# Fitting a helical minibinder to a MarR family transcriptional regulator

This site on a MarR family transcriptional regulator poses a problem of mixed chemistry. Its helices present methionines, leucines and alanines, which favor burial away from water, alongside arginines, glutamates and glutamines, which need water or a polar partner. A binder has to accommodate both.

Target sequence: MTEDELFNRRTLGMRMAMVVRQWRAIIDDAVTDTGLTQSSWTVMMQLSLLGDNVSVSELAEVQGIELPPLMRTLAQLEKQGYLLRTISPYDKRCRLLQLTPKGRALLQTLTEVIEACQQRVTQNIPAADMDTFSNTLNQLACNMRHLRK

Starting minibinder, 84 residues: RRRRRRRRRRLQRAFDREFLQFFSRFYRFLRQFRRRHGGGNSRESRRAIFFNFYVLFSNFVKDHSDLFDELEEEEEEEAEEEEQ

Co-folded model of the target and the binder:
Amino acid sequence: MTEDELFNRRTLGMRMAMVVRQWRAIIDDAVTDTGLTQSSWTVMMQLSLLGDNVSVSELAEVQGIELPPLMRTLAQLEKQGYLLRTISPYDKRCRLLQLTPKGRALLQTLTEVIEACQQRVTQNIPAADMDTFSNTLNQLACNMRHLRK
Amino acid sequence: RRRRRRRRRRLQRAFDREFLQFFSRFYRFLRQFRRRHGGGNSRESRRAIFFNFYVLFSNFVKDHSDLFDELEEEEEEEAEEEEQ
């Protein structure tokens, strides 16, 4: 059986996992010179996408991870000067997160590298097909929300 | 042979369970992203959503790498048996 035949027999979830694993390896190679772990640049990317004043609890929920490992990543990023943690004016037990100017500059470099990788990976795929794929992902997420209830 | 197919099916069910849980997390991101940025369907919004899907799904695959590797191995072994 050819690799293509075996790949096509796998479930959608398995095929997606195989593709993403390859993509991750490509991105990891591309960002090696930055010295950031995937945990670190993932936090920075999600803060950029969610905006300023995201709570630590909100970020943990979005990432689907426990607070202790997230707190360790946040402490490292704060020590490196990439983000700040401040006390919420509405709840003294709540920490709010924002990127520093140094963090935003690094994230801009990372985004450029990651987008270049994405463009190479998708170079032979028509833009309309990528739009359809993105819409399908959104529909899958909405449908599966109901299965978790 | 029969034992291998039973193990592969068990692994597949476990993977499917975790796959569904992943989409619950992705849906929560979508909800928060839209709350903060509106519900537009712009090209820029789709890029951001796809990128975050990649990040979350990559973490999901890493967190369950043993399960994924075992399932891949069982599928490859079943394919080899079919050729005989």

The binder meets the target with two helices, and each candidate is made from the working design, the best one so far. All structures and outcomes here are computed predictions, and none is a measurement of binding.

## Q32F+R46Y

Binder Gln32, in the first helix, rests against target Glu58, while Arg46, in the second, forms a salt bridge with target Asp131. The candidate is predicted to bind worse. Phe32 reaches target Leu50, Glu58 and Val62, and Tyr46 meets target Met130 and Ser134. The added packing may not repay the loss of an ion pair.

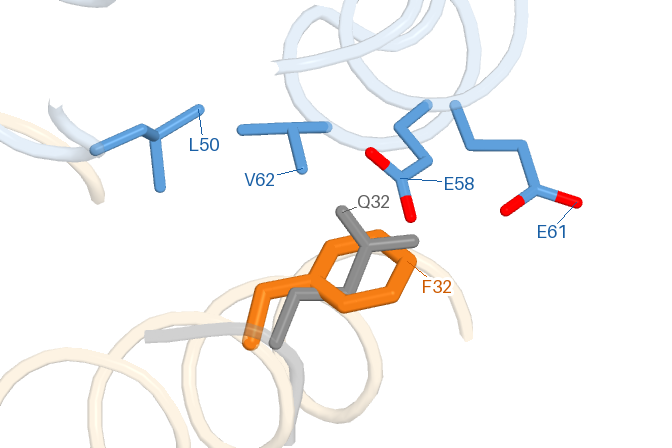
Q32F, with the old side chain in gray, the new one in orange, and target Leu50, Glu58, Glu61 and Val62 in blue. Each close-up shows one of several predicted models, with close polar atoms joined by dashes; only those that persist from model to model count as bonds in the text.

## A48L+L56V

In the binder's second helix, Ala48 grazes target Leu49 and Leu56 lies against target Gln63. Predicted affinity is lower. Leu48 makes fuller contact with target Leu49, but the shorter Val56 scarcely reaches its neighbors. That retreat, or valine's weaker helix preference, could outweigh the new packing.

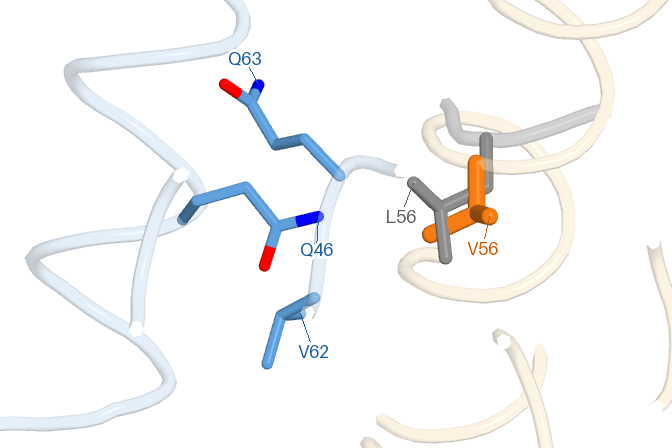
L56V beside target Gln46, Val62 and Gln63.

## F26W+V55Y

Binder Phe26 contacts target Ala141, and Val55 sits against target Trp41 and Thr42. Enlarging both brings a predicted loss. Trp26 finds no additional partner, while Tyr55 keeps target Trp41 and trades Thr42 for Met45. The extra bulk appears to buy little.

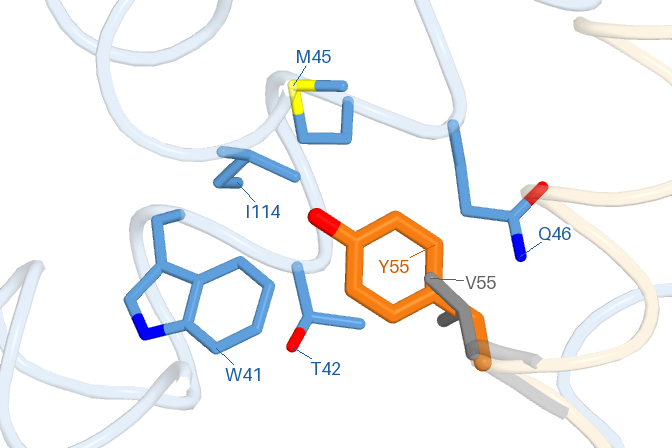
V55Y among target Trp41, Thr42, Met45, Gln46 and Ile114.

## L20K+F29D

On the first helix, binder Leu20 touches target Met144, and Phe29 covers target Leu50 and Val62. By the model, this candidate is less likely to bind. Lys20 retains the methionine contact, but Asp29 only brushes target Glu61 and Val62. Replacing a nonpolar cover with a carboxylate near a glutamate is a plausible cost.

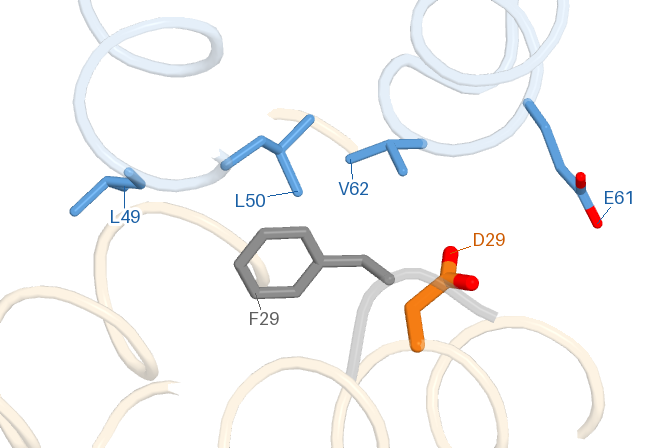
F29D near target Leu49, Leu50, Glu61 and Val62.

## F23W+E72I

Binder Phe23 lies on target Leu140, Ala141 and Met144, while Glu72 skims target Arg10, Met14, Met18 and Arg21. The result is a predicted gain, and both substitutions enter the working design.

Binder Trp23 keeps the old partners and adds target Met16 and Leu137, spanning two helices. Ile72 settles against target Met14. Each plausibly buries more nonpolar surface, though their contributions cannot be separated.

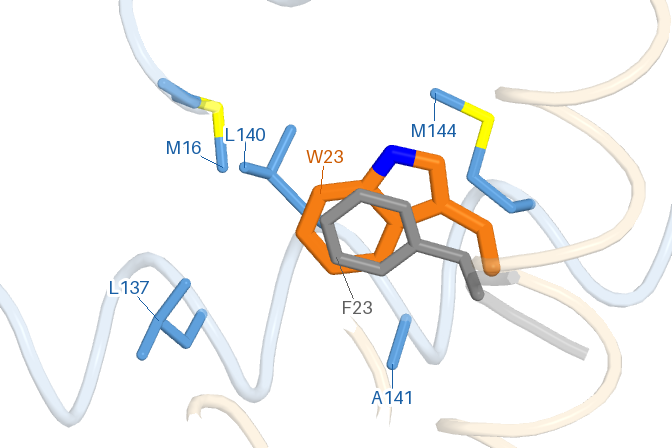
F23W among target Met16, Leu137, Leu140, Ala141 and Met144.

## F15Y+E83A

Binder Phe15 covers target Gly13, Met14 and Ala17, and Glu83, near the chain's end, hydrogen bonds to the backbone of target Met1. The pair is predicted to bind more weakly. Tyr15 gains a hydrogen bond to the backbone of target Gly13 but leaves Ala17, and Ala83 loses the bond to Met1. The new polar contact may not compensate for these losses.

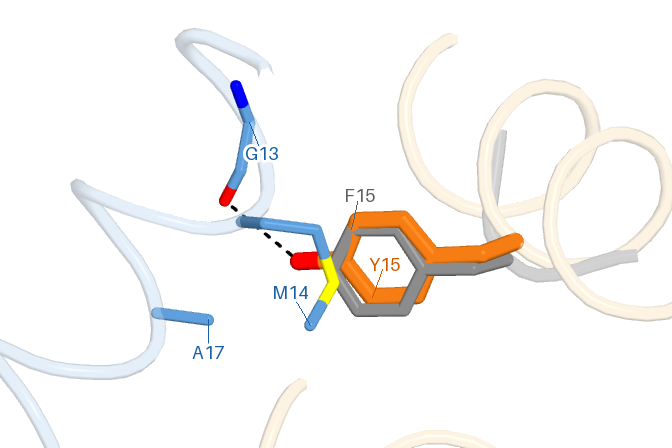
F15Y beside target Gly13, Met14 and Ala17.

## R34V+E75K

Binder Arg34 has no consistent target partner, whereas Glu75, late in the second helix, forms a salt bridge with target Arg10. Predicted affinity is far lower. Val34 remains unengaged, and Lys75 hardly touches the arginine. Turning attraction into repulsion is the likeliest cause, even though binder Glu76 picks up a bridge to Arg10.

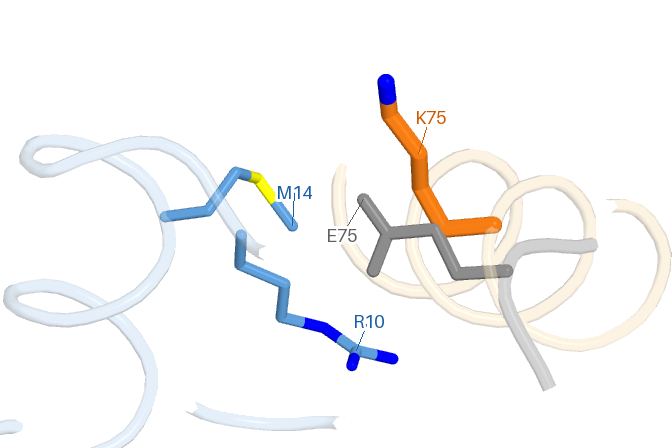
E75K near target Arg10 and Met14.

## F68R+E75K

Binder Phe68 nests among target Met14, Ala17, Met18 and Arg21, and Glu75 pairs with target Arg10. The predicted loss is large. Neither new side chain can be placed reliably, so contacts offer no explanation. Two added cations near target arginines should be unfavorable, and a second large loss with E75K strengthens the suspicion against it.

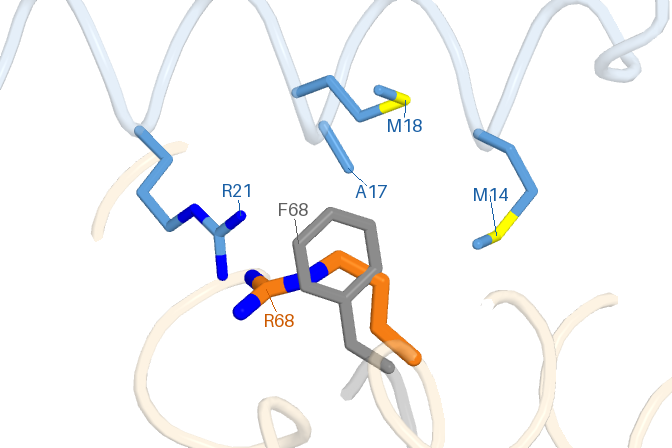
F68R with target Met14, Ala17, Met18 and Arg21.

## Y54F+E83R

Binder Tyr54 lies against target Val20, Trp23, Arg24, Ile27 and Trp41, while Glu83 bonds to the backbone of target Met1. Predicted affinity is essentially unchanged, and the working design stands. Phe54 keeps all those partners except Trp41, and Arg83 preserves the backbone bond. The ring at position 54 seems to matter more than its hydroxyl.

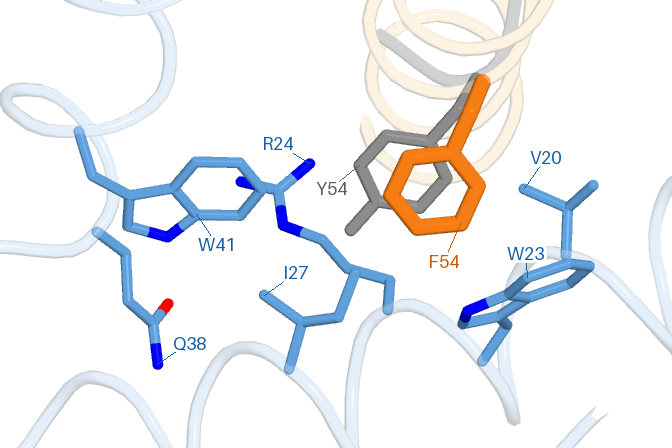
Y54F among target Val20, Trp23, Arg24, Ile27, Gln38 and Trp41.

## Y27D+F57M

Binder Tyr27 leans on target Ala141, Cys142 and Arg145, and Phe57 on target Met16, Ala17 and Val20. This candidate is predicted to bind better and becomes the working design.

Asp27 forms a salt bridge with target Arg145, and Met57 retains all three of the ring's partners. The ion pair may explain the gain, although binder Arg31 and Arg34 now also lie close to that arginine. Flexible methionine might equally fit its patch more comfortably.

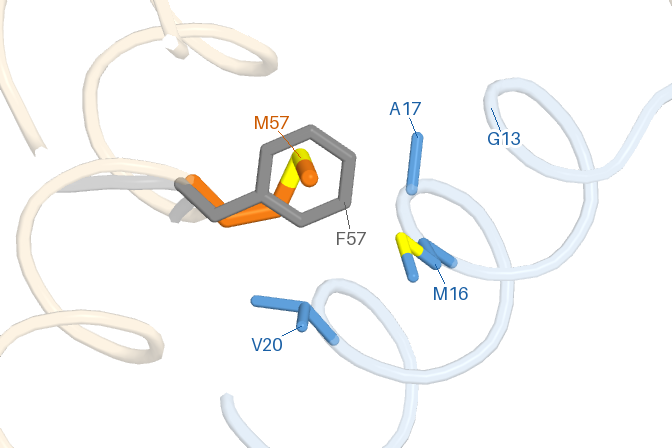
F57M beside target Gly13, Met16, Ala17 and Val20.

## L20Q+Q32R

Binder Leu20 now only grazes target Met144, and Gln32 rests on target Glu58. Predicted affinity is higher, so both substitutions are carried forward.

Gln20 lightly touches target Met144 and Arg148, and Arg32 hovers near target Glu58, Glu61 and Val62. Such slight contacts do not readily explain the gain. A cation near two glutamates may help, as may a new hydrogen bond from binder Arg25 to the backbone of target Gly64.

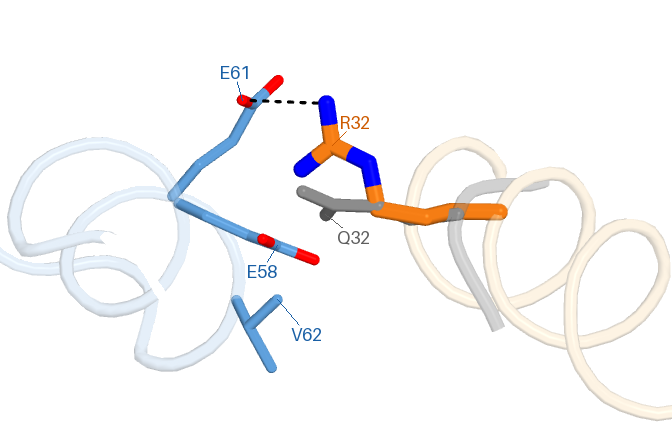
Q32R near target Glu58, Glu61 and Val62.

## F26Y+F68Y

Binder Phe26 now touches target Leu137, and Phe68 occupies the patch formed by target Met14, Ala17, Met18 and Arg21. Adding a hydroxyl to each yields a predicted loss. Tyr26 gains target Ala141 and a hydrogen bond to Asn138, while Tyr68 keeps the same neighbors. These contacts reveal no clear fault, though a hydroxyl among methionines could be costly to dehydrate.

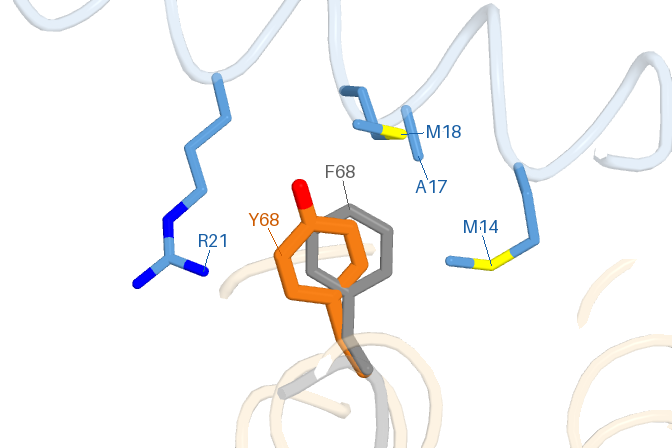
F68Y among target Met14, Ala17, Met18 and Arg21.

## F26Y+N52T

Binder Phe26, on target Leu137, changes here together with Asn52, which hydrogen bonds to target Gln46. The candidate is predicted to bind about as well as the working design and is not adopted. Tyr26 again bonds to target Asn138, and Thr52 exchanges the Gln46 bond for contact with target Val62. The effects may cancel, or both may be small, which would implicate F68Y in the preceding loss.

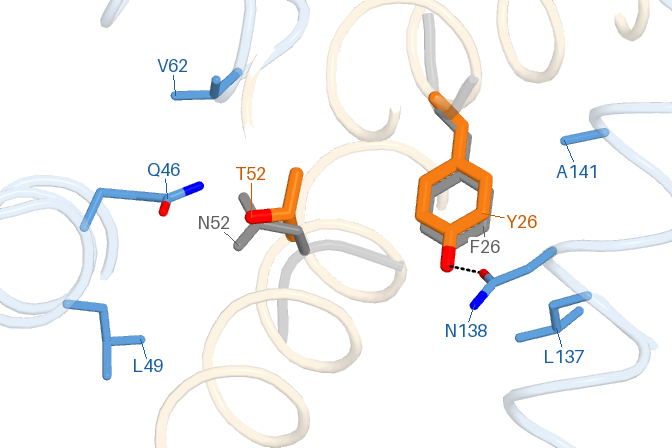
F26Y+N52T with target Gln46, Leu49, Val62, Leu137, Asn138 and Ala141.

## R31D+D63H

Binder Arg31 lies against target Arg145 despite their like charges, and Asp63 skims target Gly64. Binding is less likely, by the model. Asp31 finds no lasting partner, and His63 merely brushes target Glu66. The charge reversal creates no salt bridge, and the cost may come from lost contacts, including the bridge between binder Arg36 and target Glu58.

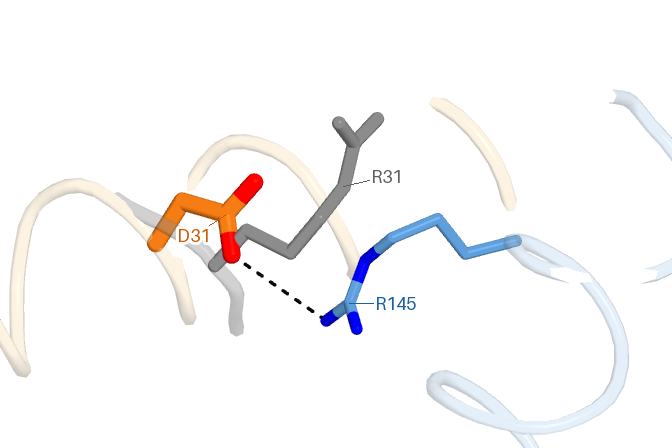
R31D with target Arg145.

## F26R+I72T

Binder Phe26 and Ile72 make nonpolar contacts with target Leu137 and Met14, respectively. The candidate is predicted to bind far more weakly. Arg26 bonds to target Asn138 and touches Ala141 but leaves Leu137, while Thr72 scarcely reaches Met14. Weakening two hydrophobic contacts at once is a likely cause, and binder Arg36 again loses its salt bridge.

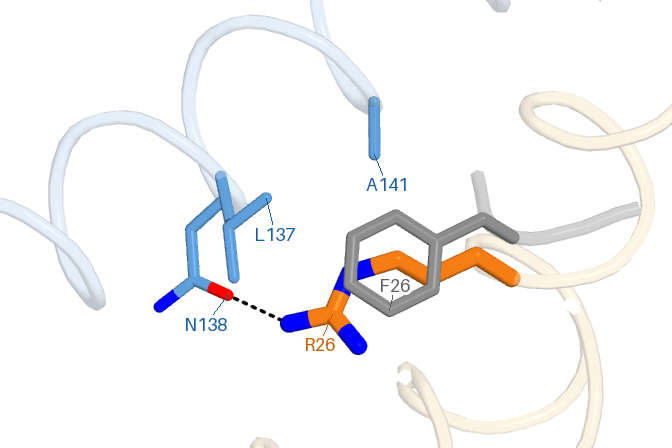
F26R beside target Leu137, Asn138 and Ala141.

## R25F+F68Y

Binder Arg25 hydrogen bonds to the backbone of target Gly64, and Phe68 sits in its methionine-rich patch. Predicted affinity falls. Phe25 still touches the glycine but cannot make the bond, and Tyr68 adds no partner. The missing bond may contribute, but F68Y has now accompanied two losses, suggesting that its hydroxyl is unwelcome.

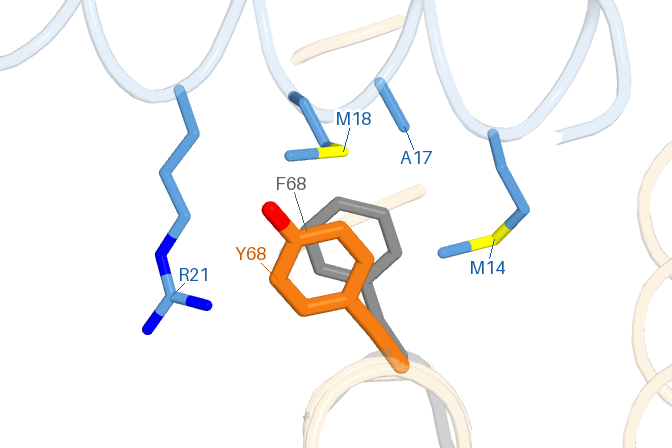
F68Y beside target Met14, Ala17, Met18 and Arg21.

## Q20Y+S24E

Binder Gln20 and Ser24 both graze target Arg148, and Gln20 also skims target Met144. Predicted affinity holds roughly level, and neither substitution is kept. Tyr20 makes fuller contact with both target residues, and Glu24 forms a salt bridge with Arg148. Competition from water may limit the value of these additions.

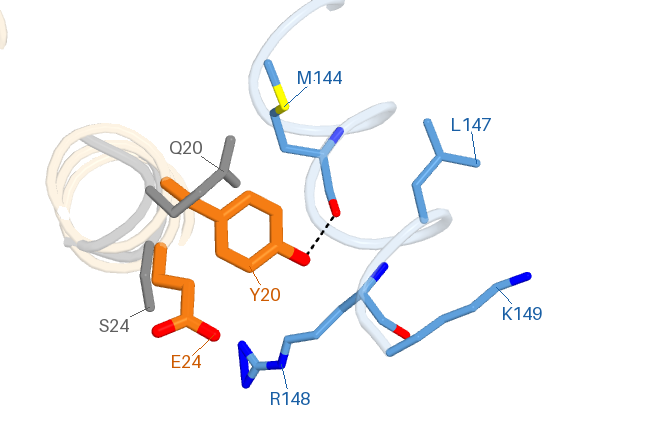
Q20Y+S24E near target Met144, Leu147, Arg148 and Lys149.

## The resulting design and what the site favors

The best design carries F23W+E72I, Y27D+F57M and L20Q+Q32R. It is predicted to bind far better than the starting design, with a confidently modelled interface.

Final sequence: RRRRRRRRRRLQRAFDREFQQFWSRFDRFLRRFRRRHGGGNSRESRRAIFFNFYVLMSNFVKDHSDLFDELIEEEEEEAEEEEQ

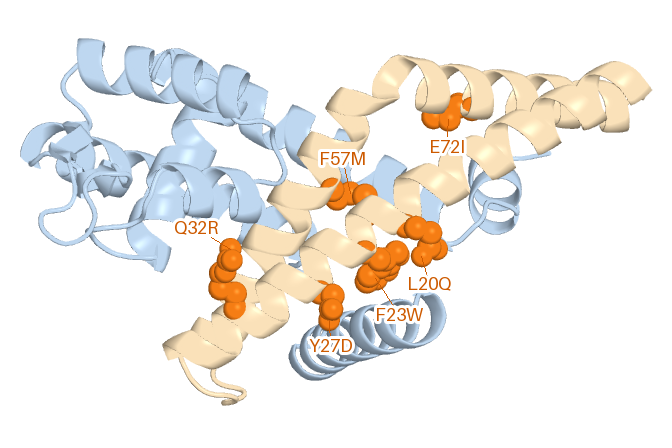
The final complex, with the target in pale blue, the binder in pale orange and the side chains that differ from the start as orange spheres.

Because substitutions come in pairs, preferences at single positions are inferences. The predictions favor a broad hydrophobic core: binder Trp23 across target Met16 and the Leu140 to Met144 surface, aromatic rings at binder positions 26 and 54, Met57 on target Met16, Ala17 and Val20, and binder Phe15, Phe68 and Ile72 around target Met14. Binder Phe50, Phe51 and Phe53 also pack extensively but remain untested.

Around this core, the predictions favor complementary charges, especially binder Glu75 against target Arg10, along with binder Asp27 against target Arg145 and binder Arg32 near target Glu58 and Glu61. They disfavor a cation at binder position 75, charged or polar replacements at positions 26, 29, 68 and 72 (tyrosine at 26 being a possible exception), and tyrosine at 15 or 55. A new hydrogen bond or salt bridge does not by itself raise predicted affinity, and it appears a poor exchange for established nonpolar packing in the core.